The target was an F5/8 type C domain-containing protein from Halobacteria, possibly one domain of it.

Target sequence: MTRSVHTDEKTVDVTQSGVIDGTELEISKQELVALRTTENDAVTGDPEITLQASIDGTNWMDVATATGLELEILKEVPDPKVRATVSATASAGTLTLWISAL

Starting antibody Fv, numbered sequentially along each chain: VH: EVQLQESGAELVRPGTSVKMSCKAAGYTFKSYAMGWVKQRPGHGLEWIGDIEILNGKTNYNEKFKGKATLTADTSSSTAYMQLSSLTSEDSALYYCARIDQGFLNLIDYWGQGTLVTVSA VL: DIVMTQSPASLSASVGETVTITCRASENIYILLTWYQQKQGKSPQLLVYNTDNLEEGVPSRFSGSGSGTQFSLKINSLQPEDFGSYYCQHNIRLPLTFGTGTKLEIK

Here is the predicted structure of the unmutated complex.
């Protein structure tokens, strides 16, 4: 099925802040992490997506942040865990999101 | 097993249009994008564009904007490409190809190709 | 657009030889390089993804290496079925672009 660790596409409600369900990945070594979005339902506002990393799964640090509807984050991450969050909300809409450890 | 079955060869006249199809089987059609690639005999490969099946969004190589139009029908698991205003430069083999967007647009499976010959 | 340049453009080799094909990217693509094999009259087939990961069913005599802008595909102990054309391709962003191609011919 898959060739490395990634999530299936996710529909993200950008009116809700916080961890985007199903985006946590565990990686066994430093890897290149990609996060991409595209507009799904029309978005009103300027949502912000933040890639977070953690050594232990409980303490998370922001690694990269992007705003807009067609986002690309590509980041080398030394920590074993990553996830995505909505760190600033829009007033309406959804995005389609992919996150991968490559 | 993933299968991409393309429509048959086309012999067409300059200035006309052609529409080819790519029927997908063996996977969840809407979970992937479908790309199209041009290969001229003895030349390399050119990405034309793709269509994200889930949301219908198209991405085109700037070189092919206005030339190619990509559509899909999810009920029949079939992607389509129409080429317009055909010239001899459009004579080529055209592949549909599945794109895994979770791997940053990895092309992993290819159709058998549709040969288009534009002849005056 | 990212320009992908392959060398050599063509290569003659005998069964049992080891060959190396190179691919250069005009900018950093990290490890996001894919190799395809196209045998005469057939569609391209995925051979190697993300620089050094062999697609299922690909013999271990194939290996990929590189990072950044310089990449190689090595074929140890060539077999008759290995002759054909090879293309690299980056997948870091759109537009996707392919290398210029390397034709591997039997000597």
């Amino acid at each position: 099925m898959t060739r490395s660790v990634h999530t299936d596409e996710k529909t993200v409600d950008v009116t809700q802040s916080g961890v985007i369900d199903g985006t946590e990945l565990e990686i066994s070594k430093q890897e290149l992490v990609a996060l991409r979005t595209t507009e799904n339902d029309a978005v009103t506002g300027d949502p912000e997506i933040t890639l977070q990393a953690s050594i232990d799964g409980t303490n998370w640090m922001d690694v990269a942040t992007a705003t807009g509807l067609e986002l690309e984050i590509l980041k080398e991450v030394p920590d074993p865990k990553v996830r995505a969050t909505v760190s600033a909300t829009a007033s309406a809409g959804t995005l389609t999101l992919w996150i991968s450890a490559l | 097993e993933v299968q991409l079955q393309e429509s048959g060869a086309e012999l067409v006249r300059p200035g006309t249009s052609v529409k080819m199809s790519c029927k997908a089987a063996g996977y969840t059609f809407k979970s992937y994008a479908m790309g199209w690639v041009k290969q001229r005999p003895g030349h390399g490969l050119e990405w034309i564009g793709d269509i994200e099946i889930l949301n219908g969004k198209t991405n085109y190589n700037e070189k092919f904007k206005g030339k190619a139009t990509l559509t899909a029908d999810t009920s029949s698991s079939t992607a389509y490409m129409q080429l317009s205003s055909l010239t001899s430069e459009d004579s080529a083999l055209y592949y549909c190809a599945r794109i895994d967007q979770g791997f940053l647009n990895l092309i992993d499976y290819w159709g058998q190709g549709t040969l288009v010959t534009v002849s005056a | 657009d990212i320009v992908m340049t392959q060398s050599p453009a063509s290569l003659s080799a005998s069964v049992g030889e080891t060959v190396t094909i190179t691919c250069r990217a005009s900018e950093n693509i990290y490890i996001l390089l894919t190799w395809y094999q196209q045998k005469q009259g057939k569609s391209p087939q995925l051979l190697v993804y993300n620089t050094d990961n062999l697609e299922e069913g690909v013999p271990s005599r194939f290996s990929g290496s590189g990072s950044g802008t310089q990449f190689s595909l090595k074929i140890n102990s060539l077999q008759p079925e290995d002759f054909g054309s090879y293309y690299c391709q980056h997948n870091i962003r759109l537009p996707l672009t392919f290398g210029t191609g390397t034709k591997l011919e039997i000597k």

Nothing was measured in a lab: every structure and every effect came from computational prediction.

The first design, light Tyr30Arg, made no appreciable difference to the prediction. In CDR-L1, the tyrosine had rested against target Leu32 and Leu74. Arginine kept the first contact and exchanged the second for a salt bridge to target Glu76, apparently an even trade of packing for charge pairing. The starting Fv remained the working design.

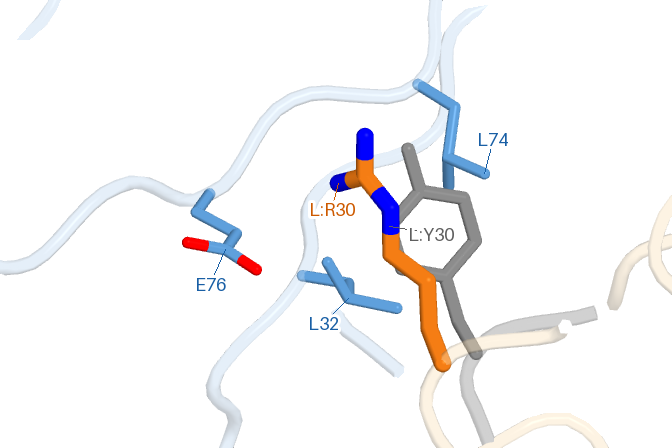
Light Tyr30Arg beside target Leu32, Leu74 and Glu76, with the old side chain gray, the new one orange and target residues blue. Only one of the repeated predictions is pictured each time, with dashes for its possible hydrogen bonds; the description keeps to bonds found in a majority of the models.

Heavy Phe103Tyr + heavy Asp108Tyr, both in CDR-H3, was disfavored by the calculation. The phenylalanine had lain along target Thr2, Arg3, Ser4 and His6, while the aspartate formed a salt bridge with Arg3. The variant could not be placed reliably. Losing the charge pair was a plausible cost, but so was adding a hydroxyl to a packed ring.

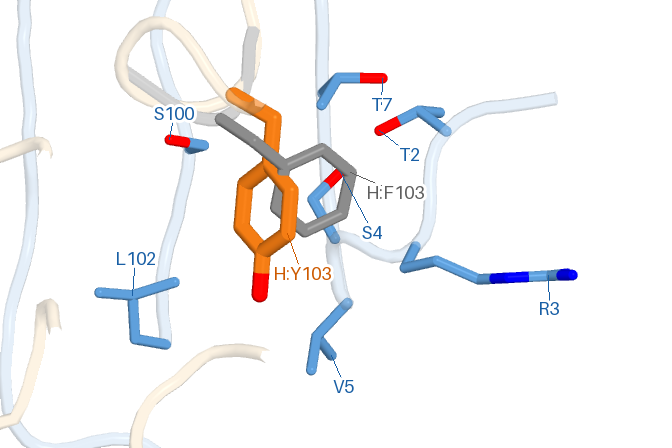
Heavy Phe103Tyr with target Thr2, Arg3, Ser4 and their neighbors.

For heavy Lys57Tyr + heavy Tyr109Glu, the predicted effect was negative. The CDR-H2 lysine had paired with target Glu70, whereas the CDR-H3 tyrosine only grazed target Arg3. No dependable pose emerged. Removing the salt bridge may have mattered, though the two edits were not separated.

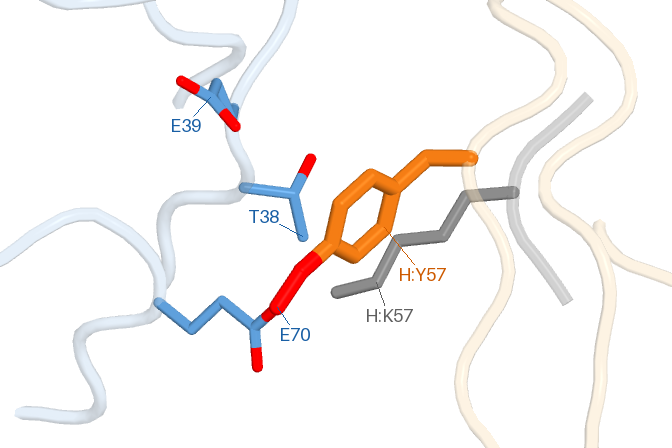
Heavy Lys57Tyr near target Thr38, Glu39 and Glu70.

Heavy Gly102Glu + light Asn50Asp was expected to enhance affinity, and the pose shifted. In CDR-H3, the glycine backbone had hydrogen-bonded to target Ser100. The glutamate's backbone bonded to target His6 instead, and the residue packed against target Trp98 and Asp8, despite the latter's like charge. In CDR-L2, an asparagine that merely brushed target Leu102 became an aspartate hydrogen-bonded to target Ser4 and His6, both suitable partners for a carboxylate.

Elsewhere, light Tyr30 gained a hydrogen bond to target Glu76 and heavy Leu54 met target Asn40. Heavy Arg98 escaped the like charge of target Arg3, although target Glu70 lost its bridge to heavy Lys57 and now lay near heavy Glu52. Neither edit could take sole credit, and both entered the working design.

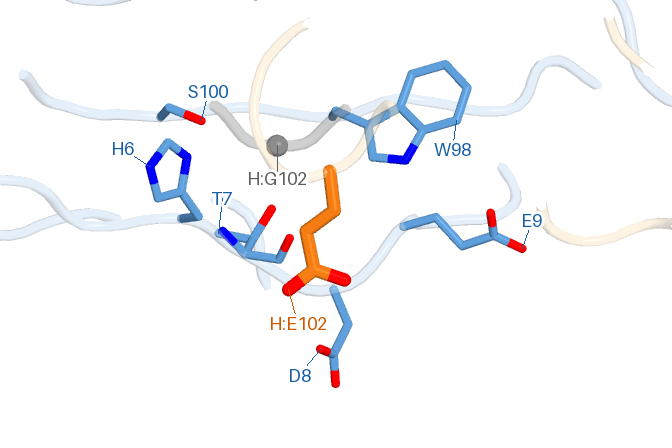
Heavy Gly102Glu among target His6, Asp8, Trp98 and Ser100.

The calculation favored heavy Leu104Ile. This CDR-H3 residue kept target Arg36 and Leu102 as packing partners and exchanged Ala34 for His6. Heavy Asn55 also gained a hydrogen bond to target Glu70, while light Asn53 lost its contacts with target Thr2. Branching closer to the backbone may have fitted this surface better, and the isoleucine was carried forward.

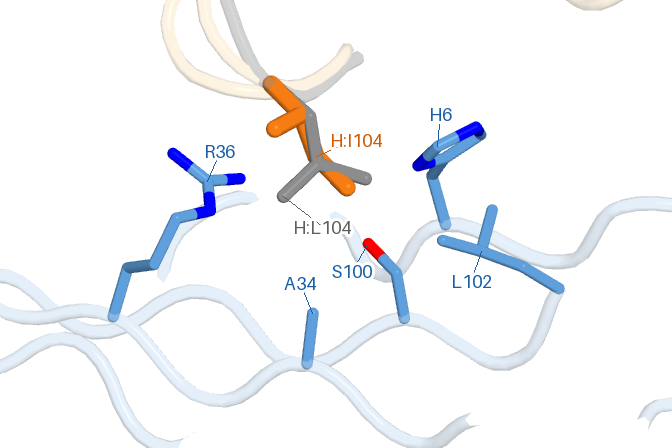
Heavy Leu104Ile with target His6, Ala34, Arg36 and Leu102.

Heavy Glu52Asn + heavy Ile107Met had a positive predicted effect. In CDR-H2, asparagine preserved the hydrogen bond to target Thr38 while removing a negative charge near target Glu70. Relief of that repulsion seemed the simplest explanation, since heavy position 107 in CDR-H3 made no persistent target contact before or after, though an indirect contribution remained possible. The backbone of heavy Phe103 also gained a bond to target Arg36, while some CDR-H3 packing against target His6 and Thr7 was lost. Both edits joined the working design.

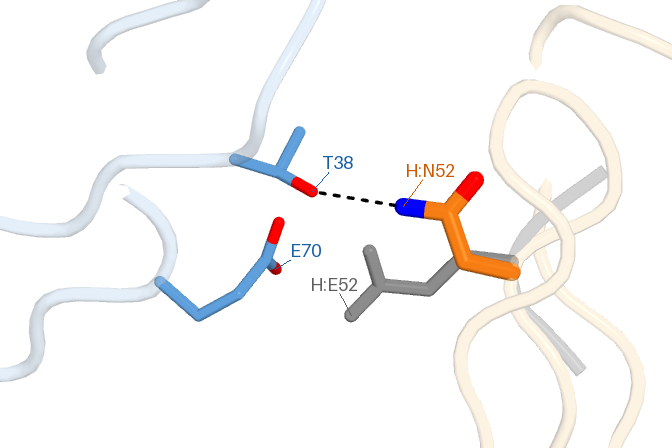
Heavy Glu52Asn beside target Thr38 and Glu70.

Light Ile31Leu was expected to hurt substantially. The CDR-L1 isoleucine had touched both target Ser4 and Leu102, but leucine reached only the latter. With size and hydrophobicity essentially unchanged, shape probably mattered, although one lost contact hardly explained so large an effect.

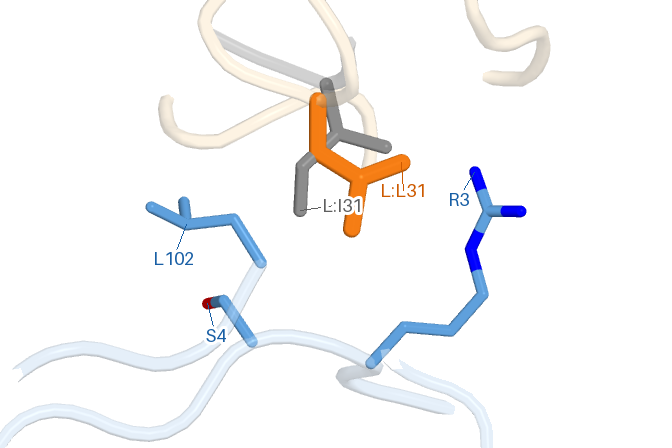
Light Ile31Leu near target Arg3, Ser4 and Leu102.

Heavy Gln101Phe + light Asn53Val was strongly disfavored by the calculation. In CDR-H3, phenylalanine retained glutamine's backbone bond to target Arg36 and its packing against Trp98. In CDR-L2, valine gave up only a glancing contact with target Ser4. The clearer losses lay in CDR-H2, where heavy Leu54 left target Asn40 and heavy Asn55 lost its bonds to target Thr38 and the Glu39 backbone, suggesting an indirect cost.

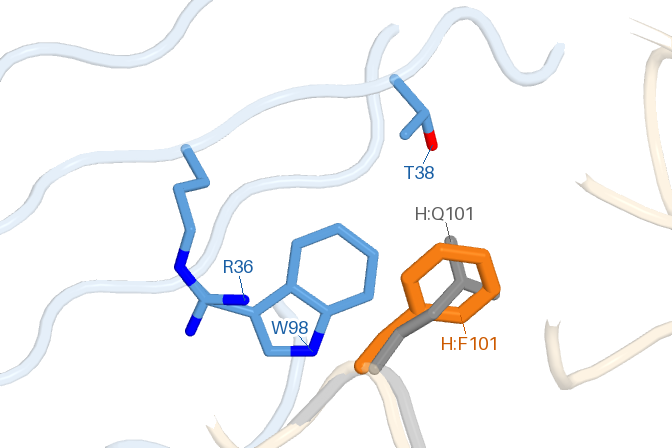
Heavy Gln101Phe with target Arg36, Thr38 and Trp98.

The predicted effect of heavy Asn52Glu + light Tyr30His was strongly negative. Glutamate still bonded to target Thr38 but restored the like charge near Glu70. Histidine stayed against target Leu32 and Glu76, yet lacked tyrosine's contact with Glu31 and its hydrogen bond to Glu76. Renewed repulsion and a shorter reach could both have contributed.

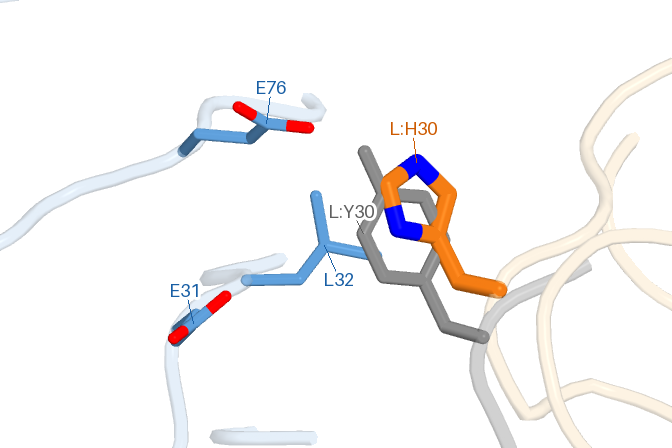
Light Tyr30His beside target Glu31, Leu32 and Glu76.

Heavy Gln101Lys was expected to reduce affinity sharply. The backbone bond to target Arg36 and packing against Trp98 survived, but heavy Leu54 again lost target Asn40. A positive charge near the arginine might have been unwelcome. However, the same loss in the phenylalanine design suggested more generally that glutamine helped keep CDR-H2 seated.

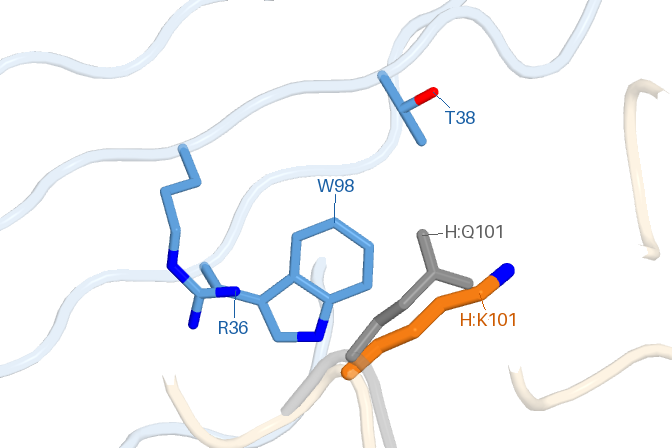
Heavy Gln101Lys near target Arg36, Thr38 and Trp98.

The calculation weighed heavily against light Ile31Phe + light Asp52Pro. The isoleucine had contacted target Ser4 and Leu102, and the CDR-L2 aspartate had rested on target Met1. The new pose was too uncertain to interpret. A bulky ring could have crowded the interface, or proline could have distorted its loop.

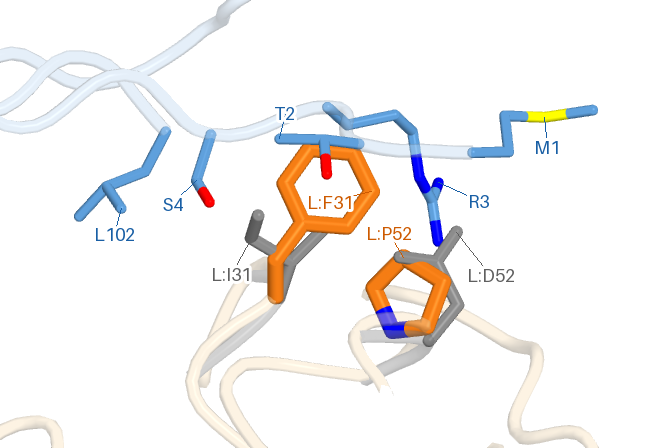
Light Ile31Phe + light Asp52Pro laid onto the earlier pose, with target Met1, Ser4 and Leu102.

Light Tyr30Phe + light Asp52Tyr had a large negative predicted effect. Phenylalanine lacked the hydroxyl with which tyrosine could bond to target Glu76, and the second edit put a large ring where aspartate had met target Met1. With no trustworthy pose, either remained a possible cause.

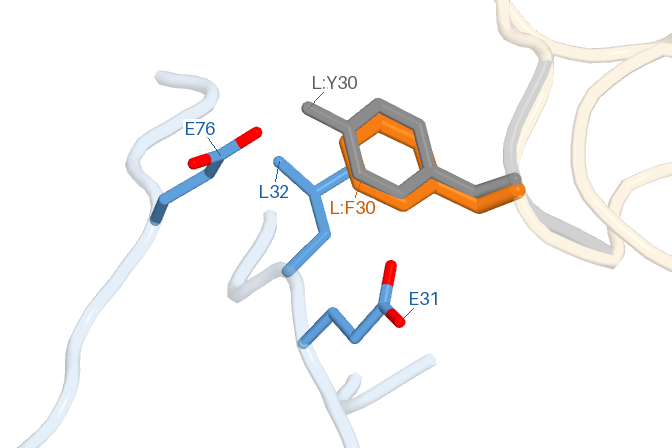
Light Tyr30Phe superimposed on the earlier pose, with target Glu31, Leu32 and Glu76.

Heavy Gln101Glu + light Tyr30Glu was expected to hurt greatly. The glutamine had lain against target Trp98, and the tyrosine against target Glu31, Leu32 and Glu76. New contacts could not be assigned, but replacing an aromatic ring with an acid between two target glutamates was a likely liability.

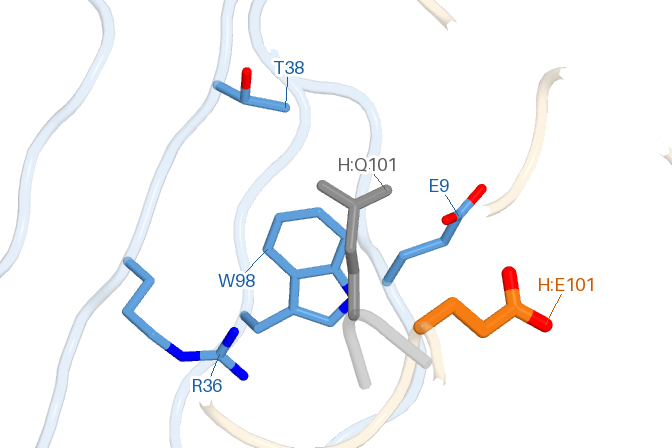
Heavy Gln101Glu laid onto the earlier pose, with target Glu9, Arg36, Thr38 and Trp98.

Light Tyr30Asp, made alone, was strongly disfavored by the calculation. Although it yielded no reliable pose, it showed that this position mattered by itself. Aspartate presumably sacrificed the ring's packing against target Leu32 and the bond to Glu76, while bringing negative charge to an acidic patch.

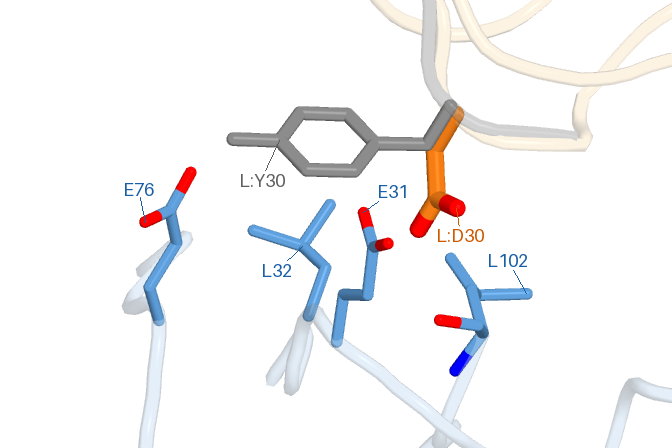
Light Tyr30Asp overlaid on the earlier pose, with target Glu31, Leu32, Glu76 and Leu102.

Heavy Leu54Ile + light Asp50Asn was expected to reduce affinity markedly. Leucine's packing against target Asn40 dwindled to faint contacts with Glu39 and Asn40. Asparagine lost aspartate's hydrogen bonds to target Ser4 and His6, merely skimming Ser4 and Leu102. Heavy Phe103 also lost its contacts with target His6 and Arg36. This supported a role for the carboxylate without isolating it.

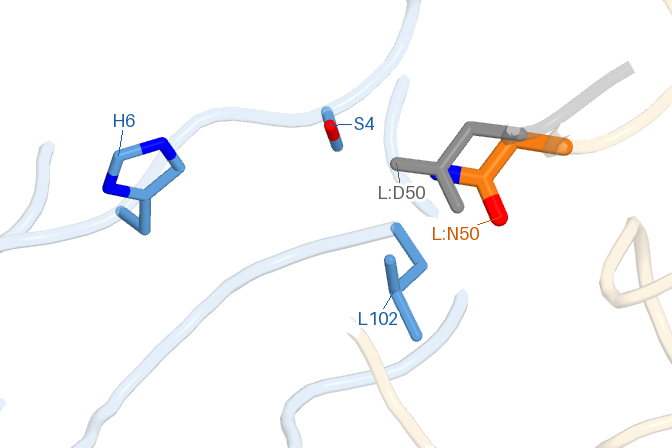
Light Asp50Asn beside target Ser4, His6 and Leu102.

For light Ile92Val, the predicted effect was severely negative. The CDR-L3 isoleucine had only brushed target Glu72 and Leu74 in the working design, yet trimming one carbon left the complex without a dependable pose. The contacts did not explain this result.

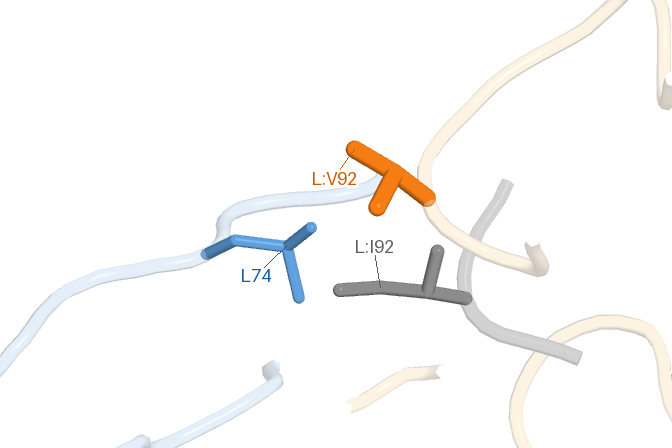
Light Ile92Val near target Leu74.

The calculation strongly disfavored heavy Asn55Ile + light Tyr30Phe. The CDR-H2 asparagine had hydrogen-bonded to target Thr38, Glu70 and the Glu39 backbone, and the tyrosine to target Glu76. The variant's placement was uncertain, but neither new side chain could form hydrogen bonds, so both patches may have suffered.

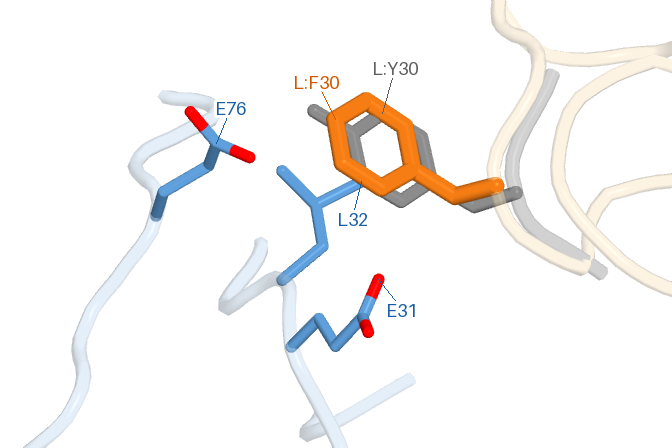
Light Tyr30Phe with target Glu31, Leu32 and Glu76.

Light Asn53Gly was expected neither to help nor to hurt. The CDR-L2 asparagine had scarcely reached target Ser4, and glycine made no lasting contact, so there was apparently little to lose. The edit was not kept.

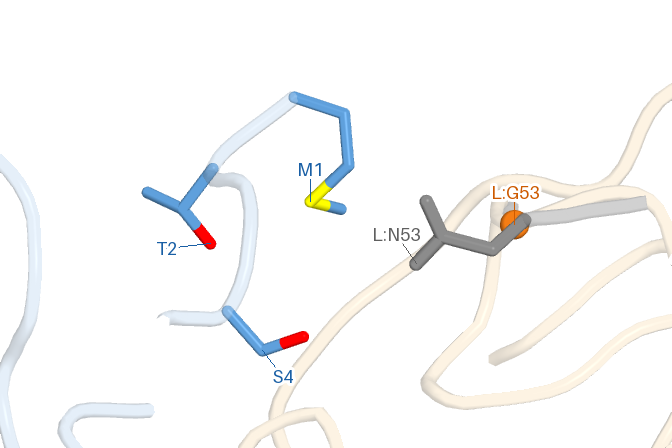
Light Asn53Gly near target Met1, Thr2 and Ser4.

The best design overall carried heavy Glu52Asn + heavy Gly102Glu + heavy Leu104Ile + heavy Ile107Met + light Asn50Asp. The calculation favored it over the start by a wide margin, and its interface was predicted with confidence.

Final sequence: VH: EVQLQESGAELVRPGTSVKMSCKAAGYTFKSYAMGWVKQRPGHGLEWIGDINILNGKTNYNEKFKGKATLTADTSSSTAYMQLSSLTSEDSALYYCARIDQEFINLMDYWGQGTLVTVSA VL: DIVMTQSPASLSASVGETVTITCRASENIYILLTWYQQKQGKSPQLLVYDTDNLEEGVPSRFSGSGSGTQFSLKINSLQPEDFGSYYCQHNIRLPLTFGTGTKLEIK

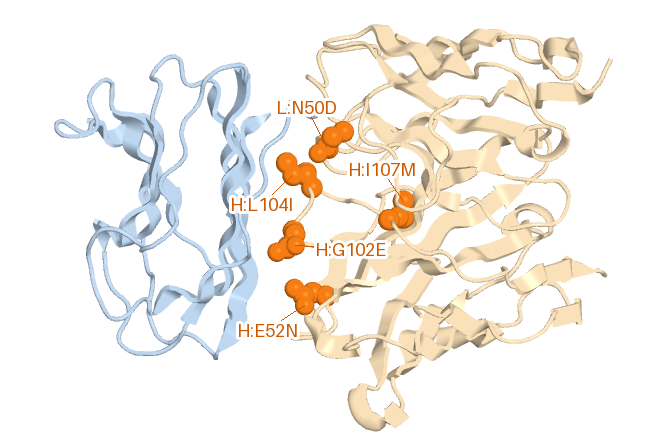
The whole final complex, with the target pale blue, the binder pale orange and side chains that differ from the start as orange spheres.

Taken together, the predictions favored a CDR-H3 whose backbone at heavy positions 101 to 103 hydrogen-bonded to target Arg36. The preferred side chains were glutamine at heavy 101 against target Trp98 and the branched, hydrophobic isoleucine at heavy 104 against Arg36, with heavy Phe103 covering target His6. In CDR-H2, they favored neutral hydrogen-bonding residues, heavy Asn52 and Asn55, at the patch formed by target Thr38, Glu39 and Glu70, with heavy Leu54 against target Asn40 and heavy Lys57 paired with Glu39.

On the light chain, they favored Tyr30, offering a ring to target Leu32 and a hydrogen bond to Glu76, and Asp50, offering a carboxylate to target Ser4 and His6. Light Ile31 and Leu32 supplied hydrophobic packing against target Leu102. The preferences at heavy 52, 54, 55, 57 and 103 and light 50 rested on paired edits and were less certain.

The predictions argued against acids facing the target's glutamates, although heavy Glu102 was accommodated near target Asp8. They also discouraged stripping hydrogen-bonding groups, replacing heavy Gln101, and assuming that conservative swaps were safe, particularly at light Ile31 and Ile92.